The target is a PqqD family protein from a Deltaproteobacteria bacterium, and the binder is a nanobody.

Target sequence: MDPTLMNRLKDIAVSESGFLFDPYSGSTFNTNDTGRLILQLLKEGKDIETIQSEIRNFFTITEEDIRSDIYEFINLLKEAELLPKSFLF

Starting nanobody sequence: QVKLEESGGGLVQAGGSLRLSCAASERNLIGYTIAWFRQAPGAEREFVAVIKWYSGRTYYADSVKGRFTISRDNAKVTVYLQMNNLKREDTAVYFCAVIDSFLTFRPAEEYDYWGQGTQVTVSS

Structure prediction before any mutation:
Amino acid sequence: MDPTLMNRLKDIAVSESGFLFDPYSGSTFNTNDTGRLILQLLKEGKDIETIQSEIRNFFTITEEDIRSDIYEFINLLKEAELLPKSFLF
Amino acid sequence: QVKLEESGGGLVQAGGSLRLSCAASERNLIGYTIAWFRQAPGAEREFVAVIKWYSGRTYYADSVKGRFTISRDNAKVTVYLQMNNLKREDTAVYFCAVIDSFLTFRPAEEYDYWGQGTQVTVSS
């Protein structure tokens, strides 16, 4: 992950209720517990495989490929301007 | 709080079609997963179909695949279940339900909000 992007991700404010705020752009977004967990793992610099594994463990998911669910949230962050549209894992 | 109102159930002959609707009170369902479940008399509630509100991705139980179609209308904040080639075993009370989760597949007991149900009866 781009080090500059990592610093910007770390600066996004995240409340326990799921409110997200980027102090540089002023962008906001409200998310649920699954979105909050995905963002938390992104801010820690984890890759897609690690994020999938940790979410599976947290929700006791045994069989489903959840990459599409993770990418769906990433796309929401891009639309909310909380991630650049060029973001890739 | 999301309030759900189902409609469109009724009596239909085998081989016929029905379209169920589930209108939601919440204007913004981004991040919600919406599913149809059904319960026949004396049976456990079973999964029928699911749609991801944001992406429109859909999944179906094997027993209805190819016959049922789940869809959504963003402007009306409504989810539909088009049921074609109906069979006697499709007779049940159909429920729509939503869960505030980006995860597509969650057990029914985790769904937060449920409609009252609408009866579908398929006659021979």
């Amino acid at each position: 992950m781009d080090p500059t992007l990592m610093n910007r991700l770390k600066d996004i404010a995240v409340s326990e209720s799921g409110f997200l705020f980027d102090p540089y752009s002023g962008s906001t977004f409200n998310t649920n517990d699954t979105g909050r967990l995905i963002l938390q793992l992104l801010k820690e610099g984890k890759d897609i495989e690690t994020i999938q594994s940790e979410i599976r463990n947290f929700f006791t998911i045994t069989e489903e490929d959840i990459r599409s669910d993770i990418y769906e949230f990433i796309n929401l962050l891009k639309e909310a301007e909380l991630l650049p549209k060029s973001f890739l894992f | 709080q999301v309030k759900l109102e189902e409609s469109g159930g009724g009596l239909v002959q085998a081989g016929g079609s029905l379209r169920l609707s589930c209108a939601a009170s919440e204007r913004n369902l981004i991040g919600y997963t919406i599913a149809w479940f059904r319960q026949a008399p004396g049976a456990e509630r079973e999964f029928v179909a699911v749609i991801k509100w944001y992406s429109g991705r859909t999944y179906y139980a094997d027993s209805v695949k190819g016959r049922f179609t789940i869809s959504r209308d963003n402007a009306k904040v409504t989810v539909y279940l088009q049921m074609n080639n109906l069979k006697r075993e499709d007779t049940a009370v159909y429920f729509c339900a939503v869960i505030d989760s980006f995860l597509t597949f969650r057990p029914a007991e985790e769904y937060d909000y449920w409609g009252q149900g609408t009866q579908v009866t398929v006659s021979s």

Everything said below about structure or binding, outcomes included, is a computer prediction, and none of it has been measured in a laboratory.

The first variant carries D100→E/F102→N/T104→Y, three changes in CDR3, the longest of the nanobody's binding loops (positions are counted straight along the chain). It is inferior by the score, and by a wide margin, so the starting design remains the reference. In the reference, D100 hydrogen-bonds to the target's N32, F102 lies against the target's N32, T34, G35, F73 and L76, and T104 hydrogen-bonds to the target's D69 through both its backbone and its side chain. With the three changes in place, the prediction no longer settles on a way for the two proteins to dock, so no new contacts can be read. One likely contributor is N102, a small polar side chain where a large aromatic one had covered hydrophobic parts of the target, but the three changes cannot be separated.

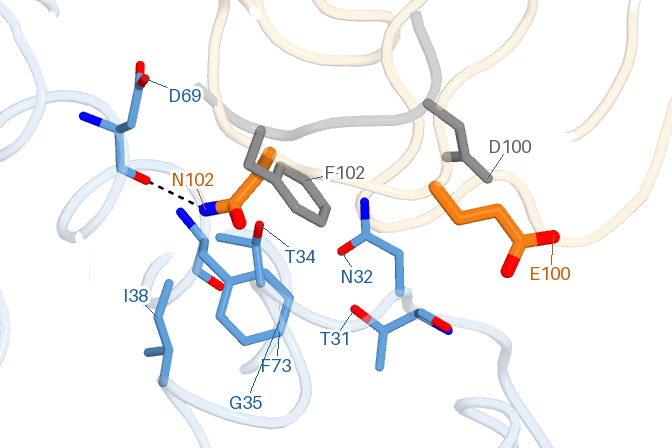
Close-up of D100→E and F102→N, with the old side chains in gray, the new ones in orange and the target's T31, N32, T34, G35, I38, D69 and F73 in blue. In every panel, a dashed line is a polar contact in that particular model; the description keeps to bonds found in a majority of the models.

The second variant, also built on the starting design, joins a change in CDR1 to two in CDR2: G31→L/S55→Y/R57→H. It is superior by the score and becomes the new reference. At position 31, glycine offered only a backbone hydrogen bond to the target's N32, whereas L31 has a side chain that rests on the target's F29, T31 and N32. At position 55, serine touched only E72 of the target; Y55 reaches E72, N75, L76 and E79, and hydrogen-bonds to E79. At position 57 there is a cost, since R57 had paired its positive charge with the target's D69 and E72, while H57 keeps only a hydrogen bond and packing at E72. The neighboring Y54 also gives up its packing on E72 and N75. The larger contact surface from L31 and Y55 may outweigh these losses, though the variant does not show how much each change contributes.

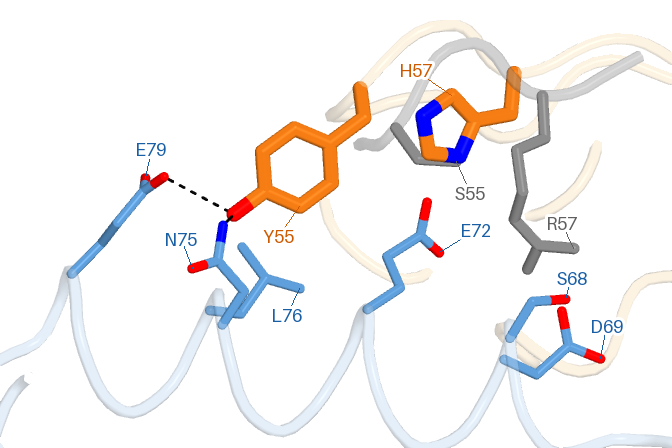
Close-up of S55→Y and R57→H, with the target's S68, D69, E72, N75, L76 and E79.

The next variant makes a single change, P107→S, near the far end of CDR3. It is predicted to be helpful, and it replaces the reference. Nothing at the site itself accounts for this: P107 touched the target's T60 and T62, and S107 touches only T60. The differences lie elsewhere. L31 now makes a backbone hydrogen bond to the target's N32, the side chain of Y55 hydrogen-bonds to the backbone of L76, and S101 hydrogen-bonds to T34. Against that, L103 loses its packing on I55 and I61, and F105 loses a backbone hydrogen bond to T62. Proline restricts the backbone more than serine does, so the change may let the loop settle differently, but the contacts alone do not prove it.

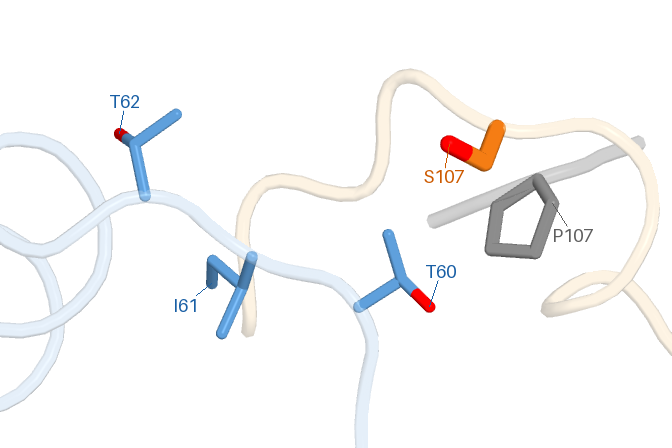
Close-up of P107→S, with the target's T60, I61 and T62.

Y54→F/F105→Y/E110→D comes next, one change in CDR2 and two in CDR3. The variant is predicted to be harmful, strongly so, and the reference stands. F54 still packs on the target's L76 but loses the hydrogen bond that Y54 made to E79, because phenylalanine lacks tyrosine's hydroxyl group. F105 had rested on the target's F59; Y105 makes only marginal contact, with I61. E110 had packed on F59 and hydrogen-bonded to T60, to both its side chain and its backbone, and the shorter D110 holds no lasting contact. Some packing appears elsewhere, including L31 on the target's F73. All three sites lose something, so the blame cannot be assigned to one.

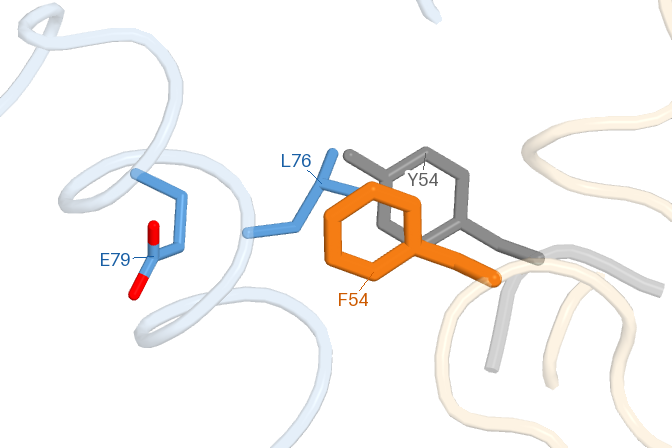
Close-up of Y54→F, with the target's L76 and E79.

Now a single change in the middle of CDR3, L103→I. This variant is inferior by the score, plainly though not drastically, and is not carried forward. L103 sits among the target's T34, F59, I66 and D69. I103 keeps T34 and D69 and picks up I55, but loses F59 and I66. Isoleucine is as hydrophobic as leucine but branches closer to the backbone, so shape rather than polarity is the probable difference. Other contacts shift too: R106 gains a salt bridge with the target's E64, while L31 loses its backbone hydrogen bond to N32.

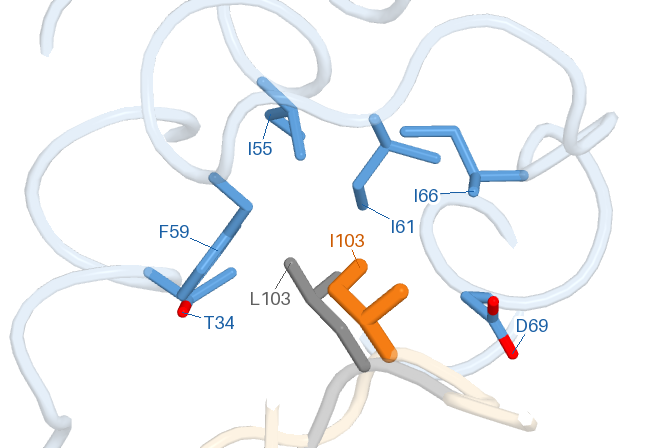
Close-up of L103→I, with the target's T34, I55, F59, I61, I66 and D69.

Another lone change, F102→L, sits one position earlier in the same loop. By the score this variant is far inferior, and the reference is unchanged. F102 spans the target's N32, T34, G35, I38 and F73, whereas L102 touches only T34 and F73. Leucine is smaller and has no aromatic ring, and here nothing at the site makes up for the surface given away. Losses also appear at a distance: L31 no longer makes its backbone hydrogen bond to N32, and Y55 loses its hydrogen bonds to N75 and to the backbone of L76.

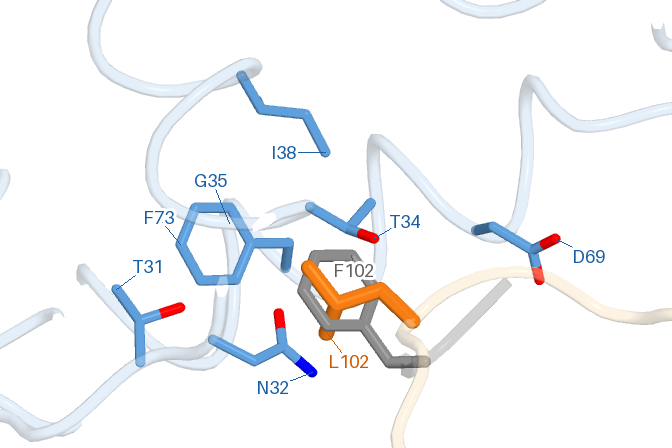
Close-up of F102→L, with the target's T31, N32, T34, G35, I38, D69 and F73.

In the following variant, CDR2 and CDR3 change together: Y55→K/D100→H/L103→N. It is predicted to be severely harmful, and the reference holds. Y55 had packed on the target's E72 and E79 and hydrogen-bonded to N75, E79 and the backbone of L76. D100 had bonded to N32 with both backbone and side chain, and L103 had filled its mostly hydrophobic site. The modelled complex has no dependable arrangement after the changes, so the fate of each contact is unknown. N103 is a plausible source of trouble, being polar where leucine had met F59 and I66 of the target, but the other two changes may matter as much.

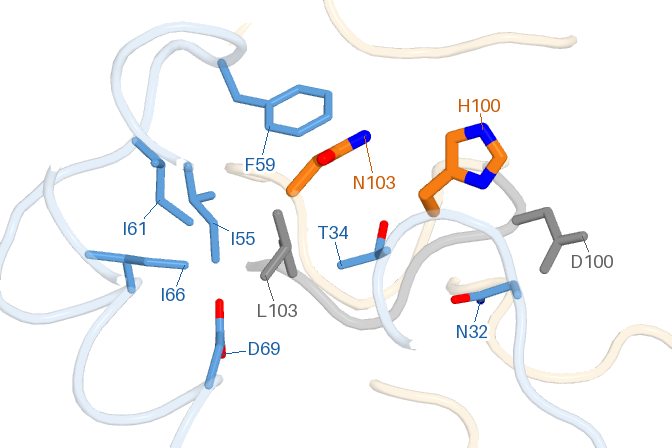
Close-up of D100→H and L103→N, the variant laid onto the reference's pose, with the target's N32, T34, I55, F59, I61, I66 and D69.

Y54→F/D100→G/T104→L again touches both loops. It too is far inferior by the score, leaving the reference in place. Y54 hydrogen-bonds to the target's E79, D100 to N32 and T104 to D69, in each case using the side chain. Phenylalanine, glycine and leucine have no side-chain group that can do the same. That shared loss is a reasonable explanation for the fall, although the prediction gives no reliable docked structure in which to check it, and the three changes are not tested apart.

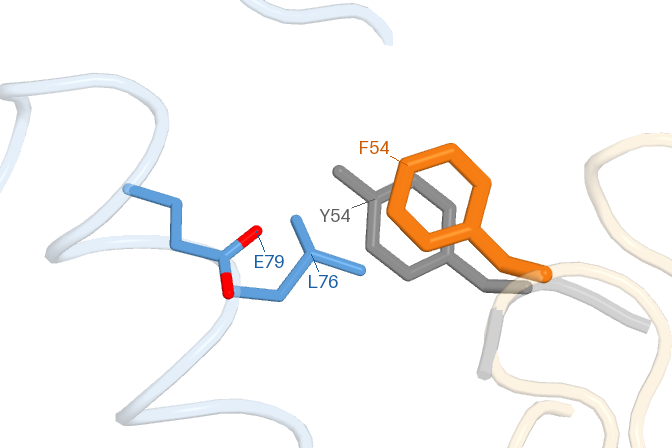
Close-up of Y54→F, the variant laid onto the reference's pose, with the target's L76 and E79.

Three CDR3 positions change in the next variant, D100→H/F105→V/E109→N. The outcome is a large predicted loss, and the reference stays. This time the docked structure can be read. H100 keeps the backbone hydrogen bond to the target's N32 but not the side-chain one that D100 made. V105 no longer touches F59, and N109 loses what had been only a glancing contact with T60. Further off, S101 gives up its hydrogen bond to T34, and both L31 and F102 come away from N32. The contacts around N32 thin out, which fits the loss of the aspartate side chain, but D100→H is not isolated here.

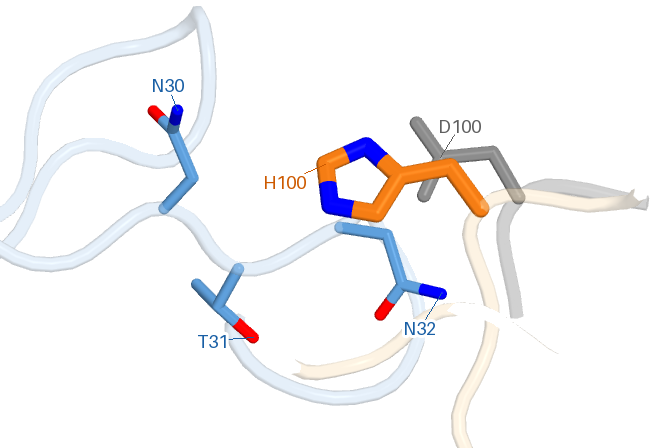
Close-up of D100→H, with the target's N30, T31 and N32.

Y55→E, alone in CDR2, gives a variant that is strongly harmful by prediction; the reference is kept. Y55 had contacts along E72, N75, L76 and E79 of the target. E55 stays beside E72 only, packing on it and making a backbone hydrogen bond to it. That places a negative side chain close to the target's negative E72, and repulsion between like charges is the likely problem. The neighborhood shifts as well: Y54 now packs on E72 and E79, while H57 loses both its hydrogen bond to E72 and its packing there.

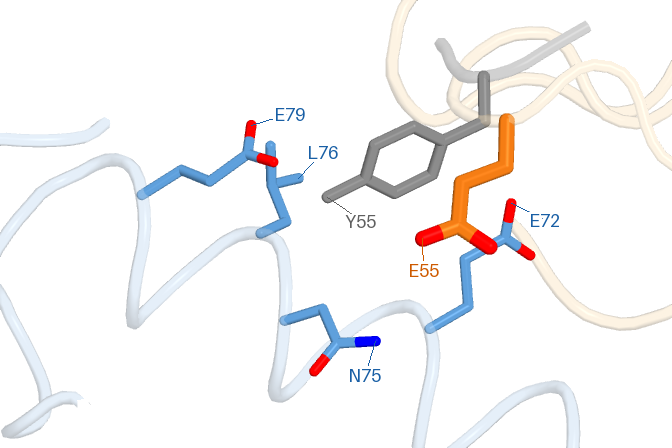
Close-up of Y55→E, with the target's E72, N75, L76 and E79.

Position 55 changes again in Y55→V/L103→K/T104→H, this time with two CDR3 neighbors. The variant is far inferior by the score and the reference does not move. The reference relies on Y55 along the target's E72 to E79 stretch, on L103 between T34, F59, I66 and D69, and on T104 for packing on D65 and hydrogen bonds to D69. None of these can be traced in the variant, whose predicted docking is too uncertain. K103 brings a positive charge to a site lined largely by hydrophobic side chains, a probable but unproven cause among the three.

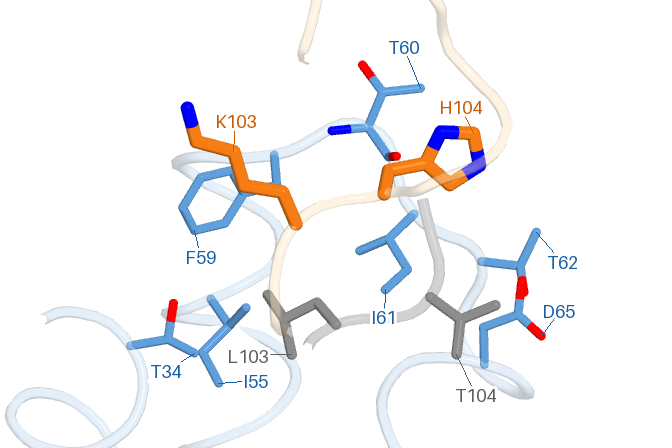
Close-up of L103→K and T104→H, the variant laid onto the reference's pose, with the target's T34, I55, F59, T60, I61, T62 and D65.

L31→S/K52→M/L103→M spreads its changes over all three CDRs. It is predicted to be very harmful, and the reference survives. L31 had packed on the target's F29, T31 and N32, K52 had formed salt bridges with D69 and E72, and L103 had held its usual site. The prediction again fails to place the binder with any assurance. Methionine is uncharged, so M52 cannot pair with those two acidic residues, which may be a large part of the loss; the variant does not separate it from the changes at 31 and 103.

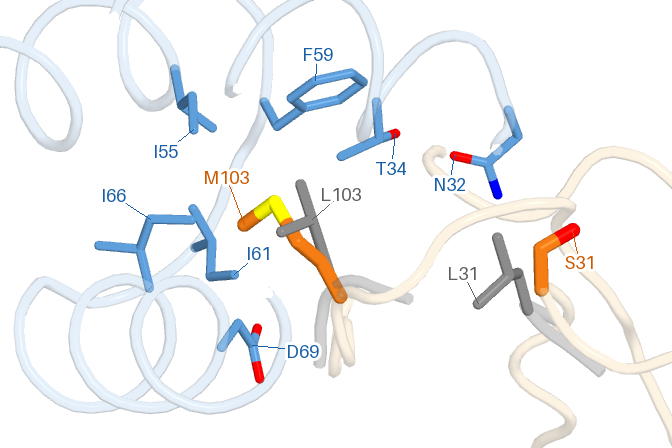
Close-up of L31→S and L103→M, the variant laid onto the reference's pose, with the target's N32, T34, I55, F59, I61, I66 and D69.

The next variant, Y55→S/I99→P/F105→T, returns position 55 to its original serine and alters two CDR3 residues. By the score it falls far below the reference, which is retained. Y55 supplies packing and several hydrogen bonds, F105 rests on the target's F59, and I99 has no lasting contact with the target at all. No trustworthy docked structure emerges for the variant. Serine and threonine are both much smaller than the aromatic residues they replace, so lost surface is a fair inference, but a part played by P99 within the loop cannot be excluded.

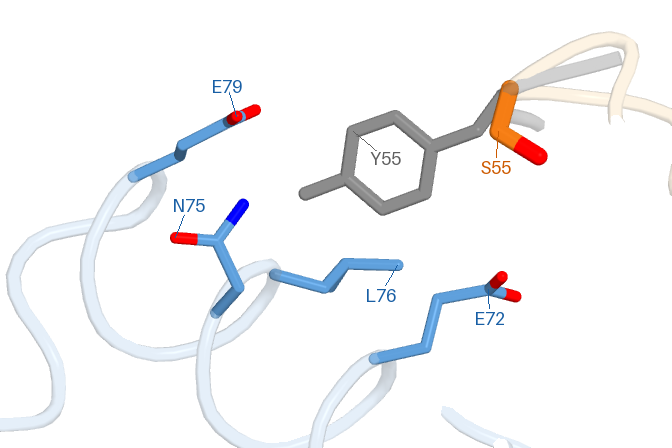
Close-up of Y55→S, the variant laid onto the reference's pose, with the target's E72, N75, L76 and E79.

L31→V/D100→Q/F105→N follows, with one change in CDR1 and two in CDR3. This variant is also inferior by a wide margin, and the reference is the same as before. Two of the altered residues, L31 and D100, meet at the target's N32, each bonding to it through the backbone and D100 also through its side chain; F105 packs on F59. The variant's position on the target cannot be predicted with confidence. Changing both residues at N32 together may weaken that corner, but the contacts do not show which change matters most.

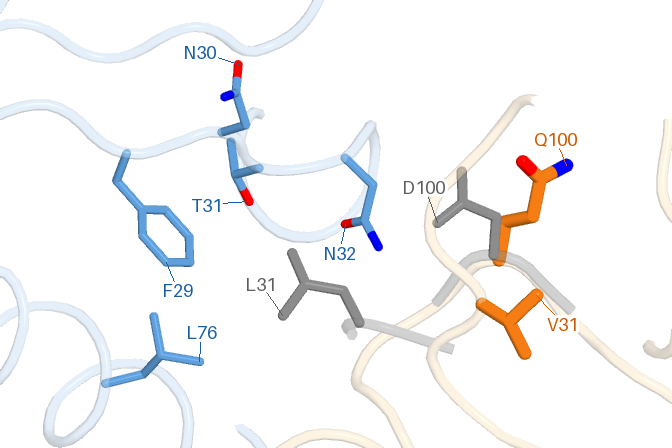
Close-up of L31→V and D100→Q, the variant laid onto the reference's pose, with the target's F29, N30, T31, N32 and L76.

I30→R/F102→V/F105→V changes one residue in CDR1 and two in CDR3. The variant is superior by the score and becomes the reference. I30 had no lasting contact, whereas the side chain of R30 hydrogen-bonds to the backbone of the target's N30. V102 is smaller than F102 and gives up N32, I38 and F73, but it still packs on T34 and G35 and adds a backbone hydrogen bond to T34. V105 loses the contact with F59. Elsewhere, Y55 packs on L76, Y59 hydrogen-bonds to S68 and L103 packs on I61, while L31 and D100 lose their backbone hydrogen bonds to N32. The new polar contacts may repay the lost aromatic packing, but the three changes arrive together and none can claim the gain.

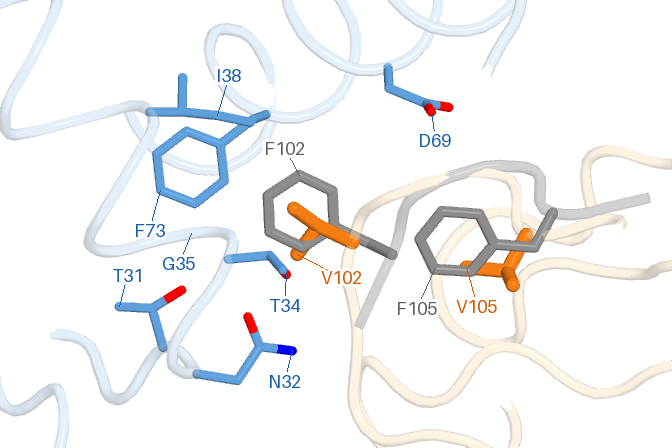
Close-up of F102→V and F105→V, with the target's T31, N32, T34, G35, I38, D69 and F73.

Against this new reference, L31→F/H57→F/V102→L alters all three CDRs. It is predicted to be harmful, with a large drop, so the reference remains. L31 now packs on the target's F29, T31 and L76, H57 hydrogen-bonds to E72 and packs on it, and V102 holds T34 and G35. The variant loses any well-defined predicted docking. The side chain of F57 cannot form a hydrogen bond like the one H57 made to E72, which may contribute, but the combination leaves the cause open.

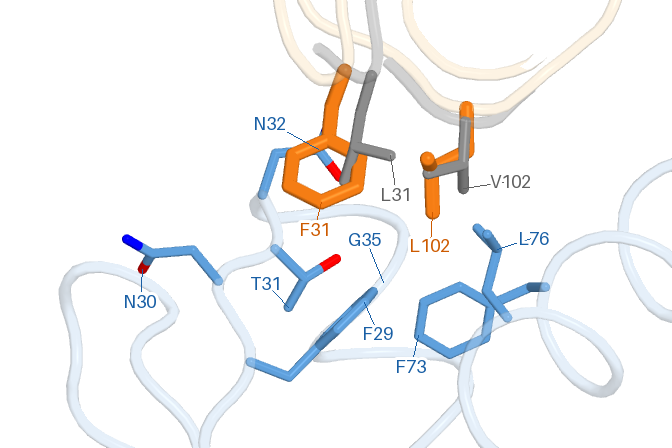
Close-up of L31→F and V102→L, with the target's F29, N30, T31, N32, G35, F73 and L76.

One of those changes is then tried by itself: L31→F. Alone, it is inferior by the score, plainly but not drastically, and the reference stays put. F31 packs on the same three target residues as L31, namely F29, T31 and L76, so its own contacts do not explain the decline. The visible loss is next door, where R30 no longer hydrogen-bonds to the backbone of the target's N30. The bulkier ring may disturb that neighbor.

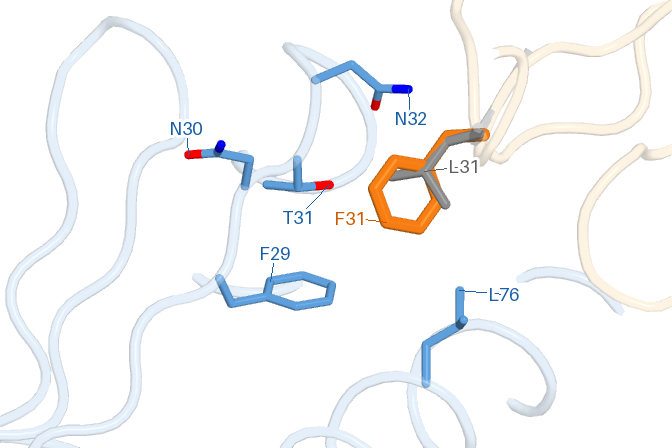
Close-up of L31→F, with the target's F29, N30, T31, N32 and L76.

L103→R is another single change, at the center of CDR3. The variant is far inferior by the score and is not adopted. L103 packs on the target's T34, F59, I61 and D69, and with arginine in its place the prediction cannot settle how the binder docks. Although D69 is acidic and nearby, it evidently does not rescue the change in the model; a charged side chain is probably a poor substitute for leucine beside F59 and I61.

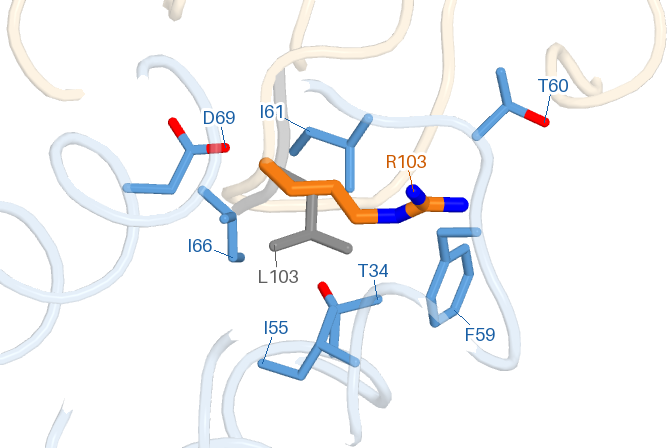
Close-up of L103→R, the variant laid onto the reference's pose, with the target's T34, I55, F59, T60, I61, I66 and D69.

Y55→S, now on its own, puts back the residue the starting design had. It is predicted to be harmful, to a plain rather than a large degree, and the reference is kept. Y55 packs on the target's E72, N75, L76 and E79. S55 hydrogen-bonds to E72 and packs on it, but the other three contacts disappear, as expected for so small a side chain. L31 regains packing on N32, which does not make up the difference.

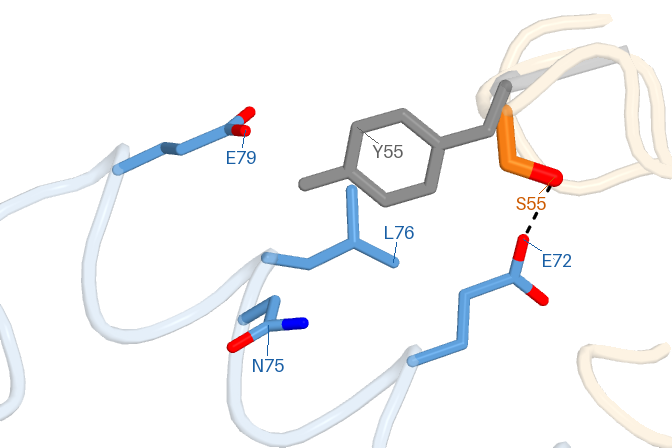
Close-up of Y55→S, with the target's E72, N75, L76 and E79.

The best design overall is therefore the one that gained I30→R/F102→V/F105→V on top of G31→L/S55→Y/R57→H and P107→S. It is far superior to the starting design by the score, and its predicted interface is a confident one.

Final nanobody sequence: QVKLEESGGGLVQAGGSLRLSCAASERNLRLYTIAWFRQAPGAEREFVAVIKWYYGHTYYADSVKGRFTISRDNAKVTVYLQMNNLKREDTAVYFCAVIDSVLTVRSAEEYDYWGQGTQVTVSS

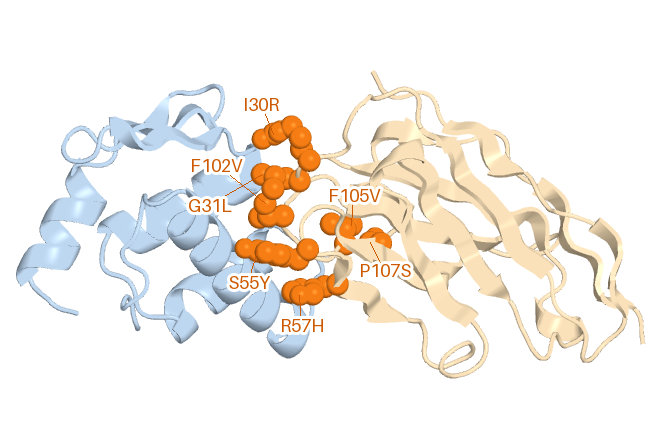
The whole final complex, with the target in pale blue, the binder in pale orange and the side chains that differ from the starting design as orange spheres.

What the predictions favor for this target is a hydrophobic center with polar and charged contacts around it. The clearest requirement is at binder position 103, which meets the target's T34, F59, I61 and D69. Leucine is preferred there: isoleucine alone is worse, arginine alone is far worse, and asparagine, lysine and methionine appear only in combinations that fail badly. Position 55 favors tyrosine, which is large enough to span the target's E72, N75, L76 and E79. Serine is too small to do so, and glutamate brings a negative charge to an acidic patch.

That acidic patch, which includes D69 and E72, also suits K52, which forms salt bridges with both, and H57, which bonds to E72. Support for these two is weaker, because every change at either position came with others. The same caution applies to keeping Y54 for its hydrogen bond to E79, D100 for N32, T104 for D69 and E110 for T60: replacing them always accompanied a large predicted loss, but never in isolation.

At position 31, leucine is a good hydrophobic fit, and phenylalanine is worse on its own. Arginine at 30 adds a hydrogen bond to the target, though its benefit was never tested apart. Position 102 depends on context: leucine was far worse than phenylalanine, yet valine belongs to the best design, where it came with two other changes. Position 105 seems to need no target contact, since valine makes none in that design. Serine at 107 is favored over proline by a direct test, for reasons the contacts leave unclear.

The things to avoid are charged or polar side chains at 103, a negative charge at 55, and giving up the hydrogen bonds and salt bridges at the rim without something to replace them.